# Design review: a minibinder for a fucolectin-domain protein

The surface covered by this binder was made mostly of loops, with an exposed run of aromatic and aliphatic side chains at its centre and a short strand, a small helix and arginines around it. It belonged to a fucolectin tachylectin-4 pentraxin-1 domain-containing protein from a bony vertebrate (Euteleostomi).

Target sequence: MNSLLTIALFWLLSGTTAHNYKNVALRGRATQSSIYFEVLWGYLSAAIHANDGNVDSNFMHGSCSSTNIEDSAWWKVDLLEPHKISHIIITNRGDCCGELINGALILVGNLPENNGNNNPRCAEIKDMPSGSTQTFKCYGMIGQFVNIILPGKRVHLQLCEVQVFGVPVNS

The starting design was a 69-residue minibinder with three helices and two strands: RIEELQELPKAVFEEYFEEEGVDATVEPIVDEGIPSFKFTAPNIQDYLNPVPEEYLQRNRQIAEDYRAQ

This is the structural model for those sequences.
Amino acid sequence: MNSLLTIALFWLLSGTTAHNYKNVALRGRATQSSIYFEVLWGYLSAAIHANDGNVDSNFMHGSCSSTNIEDSAWWKVDLLEPHKISHIIITNRGDCCGELINGALILVGNLPENNGNNNPRCAEIKDMPSGSTQTFKCYGMIGQFVNIILPGKRVHLQLCEVQVFGVPVNS
Amino acid sequence: RIEELQELPKAVFEEYFEEEGVDATVEPIVDEGIPSFKFTAPNIQDYLNPVPEEYLQRNRQIAEDYRAQ
Repeated sequence: MNSLLTIALFWLLSGTTAHNYKNVALRGRATQSSIYFEVLWGYLSAAIHANDGNVDSNFMHGSCSSTNIEDSAWWKVDLLEPHKISHIIITNRGDCCGELINGALILVGNLPENNGNNNPRCAEIKDMPSGSTQTFKCYGMIGQFVNIILPGKRVHLQLCEVQVFGVPVNS
Repeated sequence: RIEELQELPKAVFEEYFEEEGVDATVEPIVDEGIPSFKFTAPNIQDYLNPVPEEYLQRNRQIAEDYRAQ
């Protein structure tokens, strides 16, 4: 029995109070700049598909959000109140087309103007493979709005899941 | 033909918007070979996110029937 390992494990478990971060996007109200209708399968690729808890990355299962092709496409979740945000997990489209998300910016803040697209940058999505899941640290940024914006012309923002881990500021 | 792929779901969305009293346009589009629609109305997000399940089921059935041909 190694008492040093037992003591070290105990201190790791009983350190500062562990934050009970939850995926707060599940209860949020998502919107996006436009909505793609998948004609072959009959799916409306609504914004709520990216925060419904379904991480299925096969777009043809109807589990993903998508804009049409447009200039400066965006997706936003309103968390309904300010949260301290630890990290954001994104599941990219897996059946094809994973490069379409590259260059997207993750924004976190409380500004409602311009659909929340003027809020501070948490991260940039770079080189995210098809079907991959990546974690982006936001280091306790405060925000009611989490935006993903893909700047540029003729862009197509597709998200199979966006998980936002945080706690309400007044909890 | 692309028009045939879009005709029935276009009518489903038009029926929905008419029942809601929304003056909406459902424009068939093809973006880089991909057929879809451009939806235009004031406050369009209030009506498309979400759409009542009965309309979504009709659109899925239309697509399934088309694929079975």

All structures and outcomes here were computed rather than measured, and real binding may differ.

At the start, the binder's first helix and second strand met target F37 and V39, with the strand also touching Y36. Its second helix lay along target R29 to Q32, I35 and I48, and its third covered L40 to L44. Each mutant was compared with the parent sequence, meaning the best design up to that point. Edits always refer to binder residues.

## 1. Q45N

Q45N was predicted to be harmless, with no clear gain. In the second helix, Q45 had rested against target T31 and hydrogen-bonded to the backbone of target Q32. Asparagine, which carries the same amide on a shorter chain, did both as well, so the extra reach seemed unnecessary. The parent sequence was kept.

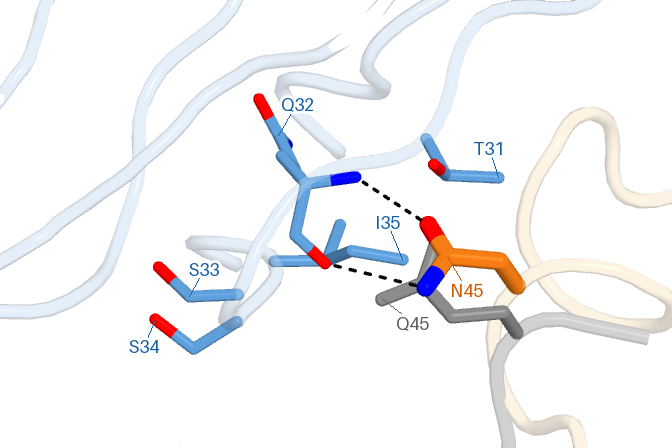
Q45N beside target T31, Q32 and I35, with the old side chain in gray, the new one in orange and target residues in blue. Each close-up shows one of several predicted models, with close polar atoms joined by dashes; some don't hold up in repeat predictions, and the text doesn't count them.

## 2. L48Q

Predicted affinity decreased with L48Q. This second-helix leucine had touched both I35 and L44 of the target, whereas glutamine reached only I35. A polar amide was probably a poor match for these aliphatic neighbours, and new contacts from binder Q6 and F39 did not make up for it. Leucine stayed.

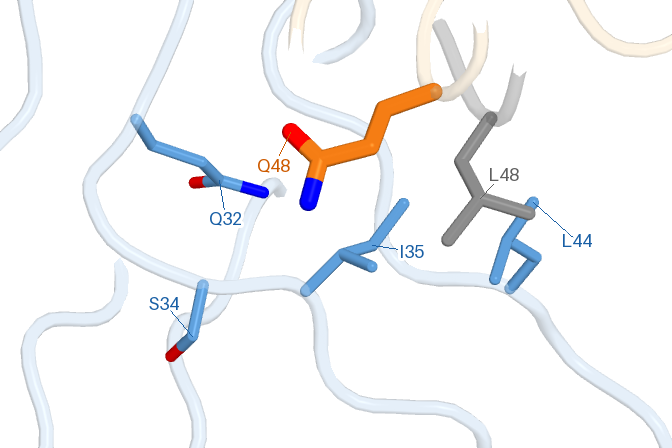
L48Q with target I35 and L44.

## 3. P9Q

The P9Q mutant ranked higher. Proline, in the first helix, had touched only target F37. Glutamine kept that contact, extended to target V39 and hydrogen-bonded to its backbone, something proline has no donor for. Binder I2 also settled against target V39 and L40, and binder Q6 against V39, although binder F39 left target F37.

The new bond and closer fit of the helix plausibly explained the gain, and removing a proline may also have favored a regular helix. This mutant became the parent sequence.

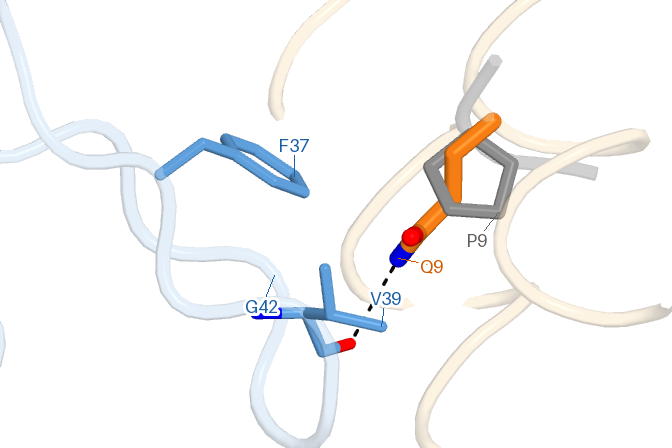
P9Q with target F37, V39 and G42.

## 4. R1K, Q45N, L56H and N59L

Together, R1K, Q45N, L56H and N59L increased predicted affinity. Neither residue at position 1 had a steady target contact, and N45 reproduced the interactions of Q45. In the third helix, L56 had leaned on target L44, while histidine hydrogen-bonded to the backbone at target G42 and L44. L59 replaced a polar asparagine against target F37, giving that ring a nonpolar partner.

Elsewhere, binder F39 regained target F37, while binder P50 and V51 loosened from target I48 and L44. The third-helix edits offered the likeliest explanation, since Q45N alone had made no difference earlier, but neither was tested separately. All four edits were carried forward.

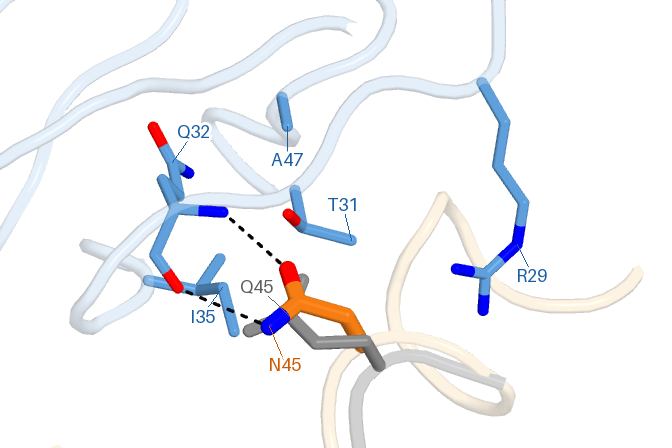
Q45N, one of the four edits, with target T31, Q32 and I35.

## 5. A11P

A11P left the ranking essentially unchanged. Neither alanine nor proline at this first-helix position had a steady contact with the target. Proline can distort a helix, and binder I2 did lose touch with target L40, but binder R67 gained a contact with the same residue. The edit was not adopted.

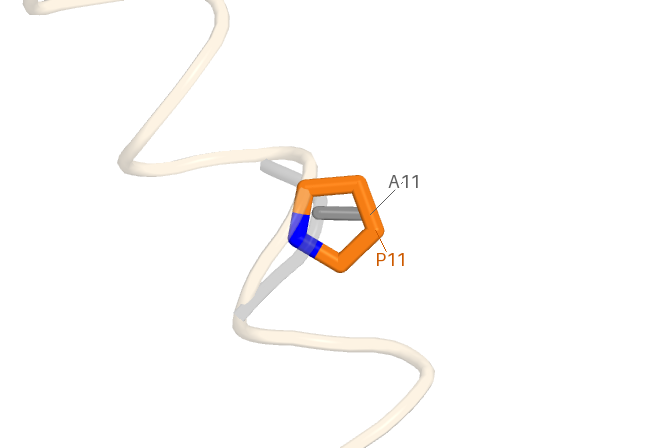
A11P, with no target residue close enough to be drawn.

## 6. E14L

Predicted affinity held level with E14L. The edit exchanged a charge for a hydrophobic side chain in the first helix, but neither engaged the target, so the leucine presumably had nothing there to cover. The parent sequence kept E14.

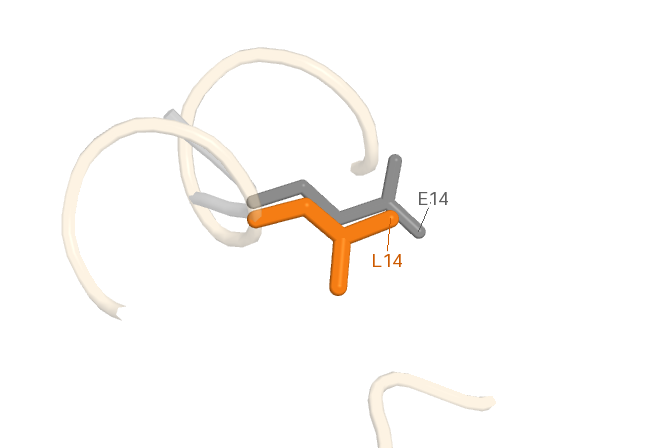
E14L, with no target residue near enough to show.

## 7. Y66L

Y66L was predicted to be harmless. The tyrosine, near the end of the third helix, had lain against target L40, and the smaller leucine made no lasting target contact. That interaction therefore appeared dispensable, perhaps because other binder residues also covered L40. With nothing gained, tyrosine remained.

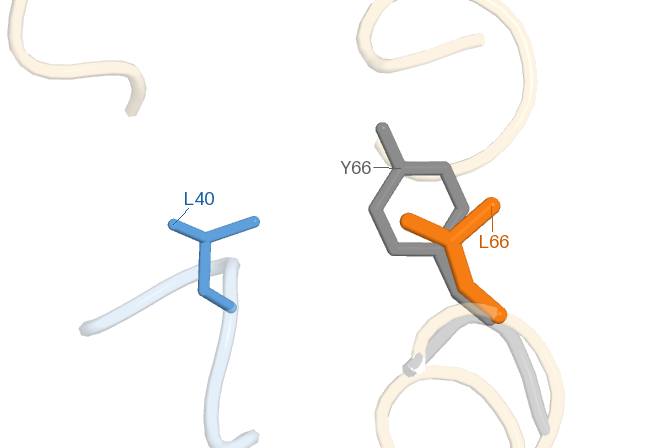
Y66L with target L40.

## 8. D31A

The D31A mutant ranked alongside the parent sequence. In the first strand, D31 had touched target I69 and formed a salt bridge with target R154. Alanine kept the former and lost the latter. The charge pair seemed to contribute little, possibly because it was exposed to water or because neighbouring binder E32 could also pair with R154. D31 was retained.

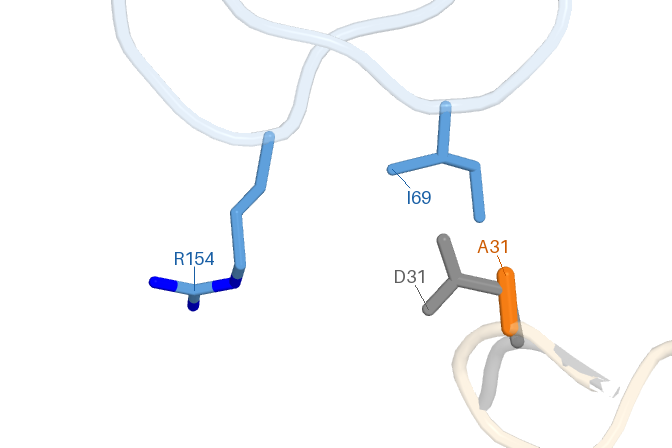
D31A with target I69 and R154.

## 9. R67V

R67V had no clear effect on predicted affinity. At the end of the third helix, arginine had hydrogen-bonded to the backbone of target L40 and lain against target W41. The short valine only grazed L40, and binder H56 also lost its bond to the target L44 backbone. The contacts did not explain why these losses were tolerated. The parent sequence stood.

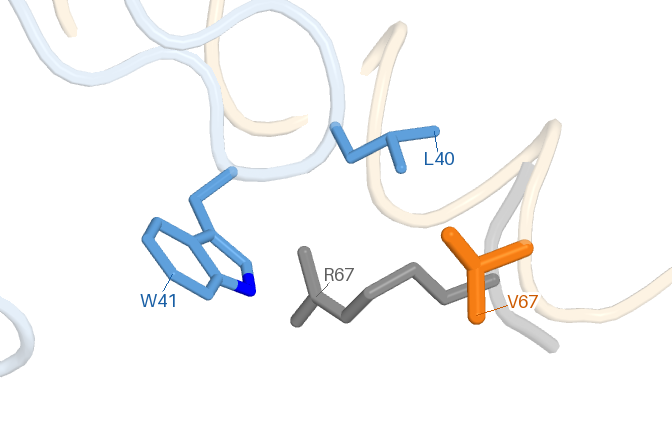
R67V with target L40 and W41.

## 10. S36A

Removing a hydroxyl with S36A was predicted to be harmless. This second-strand serine had sat against target Y36 and hydrogen-bonded to the backbone of target F37. Alanine preserved only the Y36 contact, and binder I44 came away from target I35. A small side chain appeared sufficient without the hydrogen bond, but it brought no advantage and serine stayed.

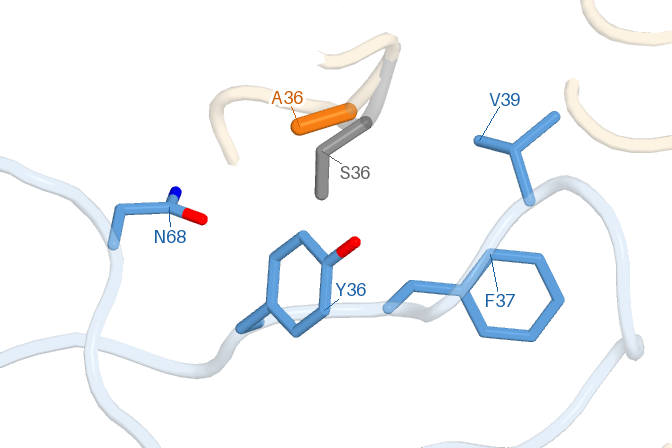
S36A with target Y36, F37 and N68.

## 11. Q6R

With Q6R, the design ranked neither higher nor lower. Both side chains reached from the first helix to target V39, probably through their aliphatic stems, and the added charge found no partner on the target. Binder P35 and F37 lost contact with target V39 at no evident cost. The edit was dropped.

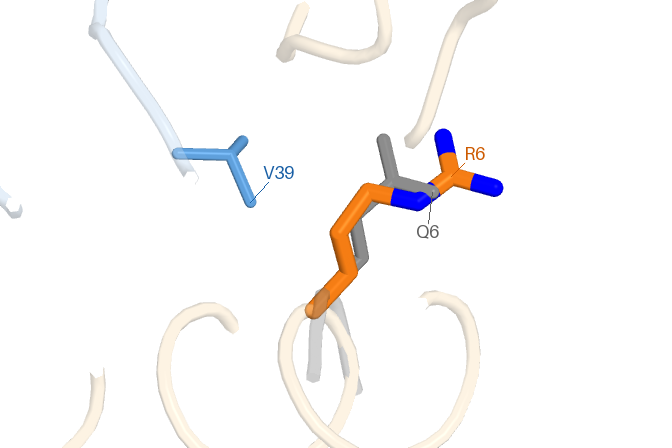
Q6R with target V39.

## 12. P50S

P50S was predicted to be helpful. In the parent sequence, this second-helix proline only brushed target L44, A46 and I48, and serine had no steady target contact. The differences lay elsewhere: binder F13 and F39 both reached target L44, and binder N45 reached target I35. Meanwhile, binder E32, F37 and I44 lost contact with target I69, V39 and I35, respectively.

The benefit was thus probably indirect. Releasing proline's constraint on the backbone may have let the binder close more snugly around target L44. This mutant became the parent sequence.

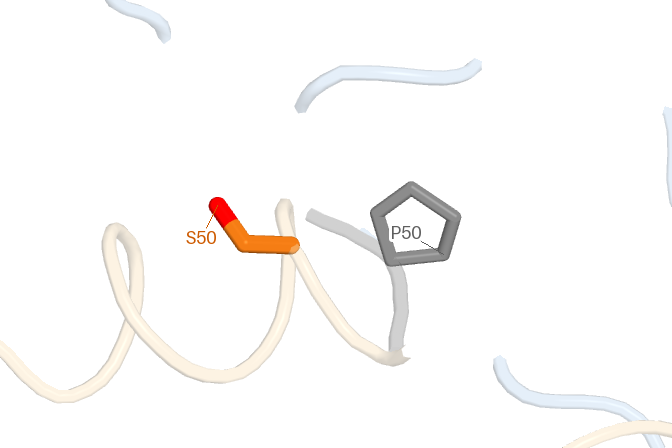
P50S, with the old binder laid onto the new pose and no target residue close enough to be drawn.

## 13. I34V

Predicted affinity was steady after I34V. Both branched side chains lay against target Y36 from the second strand, suggesting that isoleucine's extra carbon added little to the fit with the ring. The parent sequence was left unchanged.

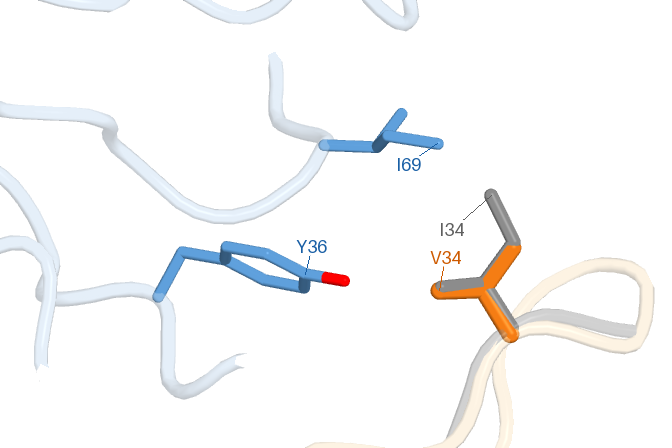
I34V with target Y36 and I69.

## 14. D31E

D31E was predicted to be neutral. Despite keeping the negative charge, the longer glutamate gave up the salt bridge with target R154 and only skimmed target I69, which binder E32 now touched again. As with D31A, this suggested that the fit did not depend on a salt bridge from position 31. Aspartate stayed.

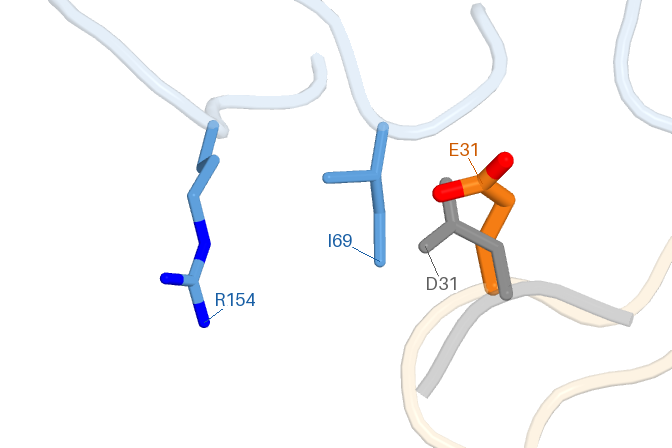
D31E with target I69 and R154.

## 15. I2T, R60V, A63L and R67Q

The mutant combining I2T, R60V, A63L and R67Q ranked lower. In the first helix, I2 had covered target V39 and L40, but the smaller, polar threonine hardly reached L40. In the third helix, V60 lost arginine's contact with target G42, and Q67 gave up both target W41 and the bond to the L40 backbone. L63 kept alanine's contact with target W41 and added L40.

Binder L5, I34 and S36 also lost contact with target L40, Y36 and N68, respectively, while binder P35 and F37 gained interactions with target V39. Thinner cover on the hydrophobic loop, or crowding by L63, may have shifted the binder. No single edit could be blamed, and losing R67 had been tolerated earlier. None of the four was kept.

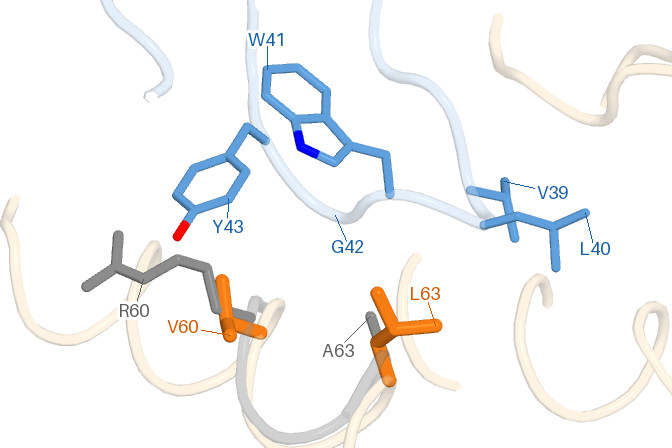
A63L and R60V with target L40, W41 and G42.

## 16. R60W

R60W made no appreciable difference to predicted affinity. Like arginine, tryptophan reached from the third helix to target G42, and it added a hydrogen bond to that residue's backbone and a contact with target Y43. The contacts did not reveal why this richer fit brought no gain. The parent sequence was retained.

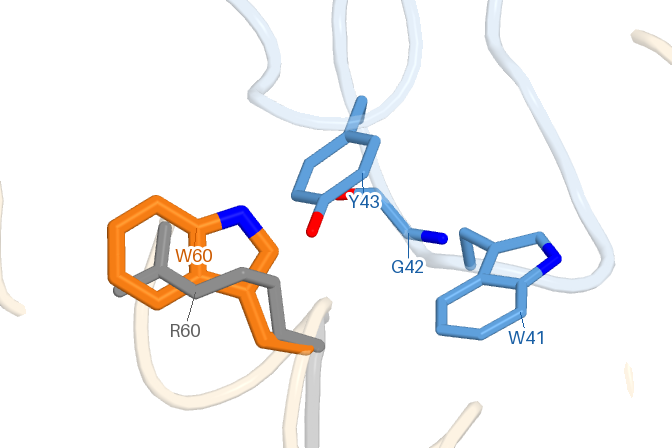
R60W with target W41, G42 and Y43.

## What the predictions favored

The best design was the mutant from section 12, carrying R1K, P9Q, Q45N, P50S, L56H and N59L. It ranked far higher than the starting design, and its interface was predicted with confidence.

Final sequence: KIEELQELQKAVFEEYFEEEGVDATVEPIVDEGIPSFKFTAPNINDYLNSVPEEYHQRLRQIAEDYRAQ

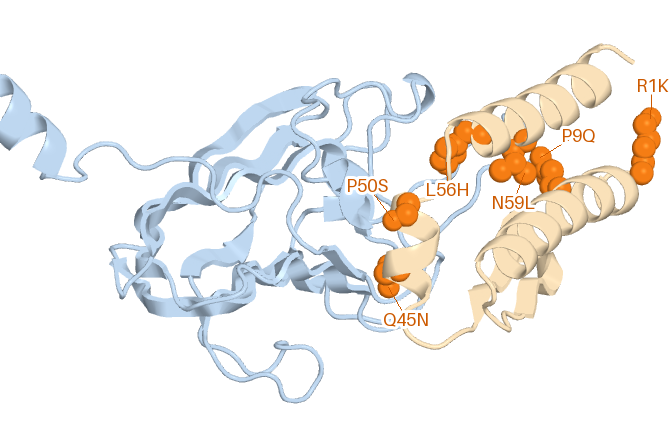
The whole final complex, with the target in pale blue, the binder in pale orange and side chains that differ from the start as orange spheres.

The predictions favored close, largely nonpolar cover over the target loop from I35 to L44. Target F37 was surrounded by binder Q9, F13, F37, F39 and L59, and target L44 by binder F13, F39, L48 and H56. Binder I2 and L5 covered target V39 and L40, while A63 sat against target W41. Of these positions, only 9 and 48 were edited singly. Position 48 favored leucine over glutamine, and position 9 favored glutamine, able to reach the target backbone, over proline. Serine also did better than proline at 50, apparently indirectly. Histidine at 56 and leucine at 59 were supported only as part of a group.

Around that core, binder N45 and N49 hydrogen-bonded to the target backbone, and binder D46 and E32 paired with target R29 and R154. Either amide served at 45, while the other three positions went untested. Serine or alanine suited 36, and isoleucine or valine suited 34. Positions 6, 11, 14, 31, 60, 66 and 67 tolerated the single edits tried without improving.

The predictions argued against a polar side chain at 48, prolines at 9 and 50, and the combination of I2T, R60V, A63L and R67Q. They also gave no reason to add hydrophobic bulk at 14 or 60.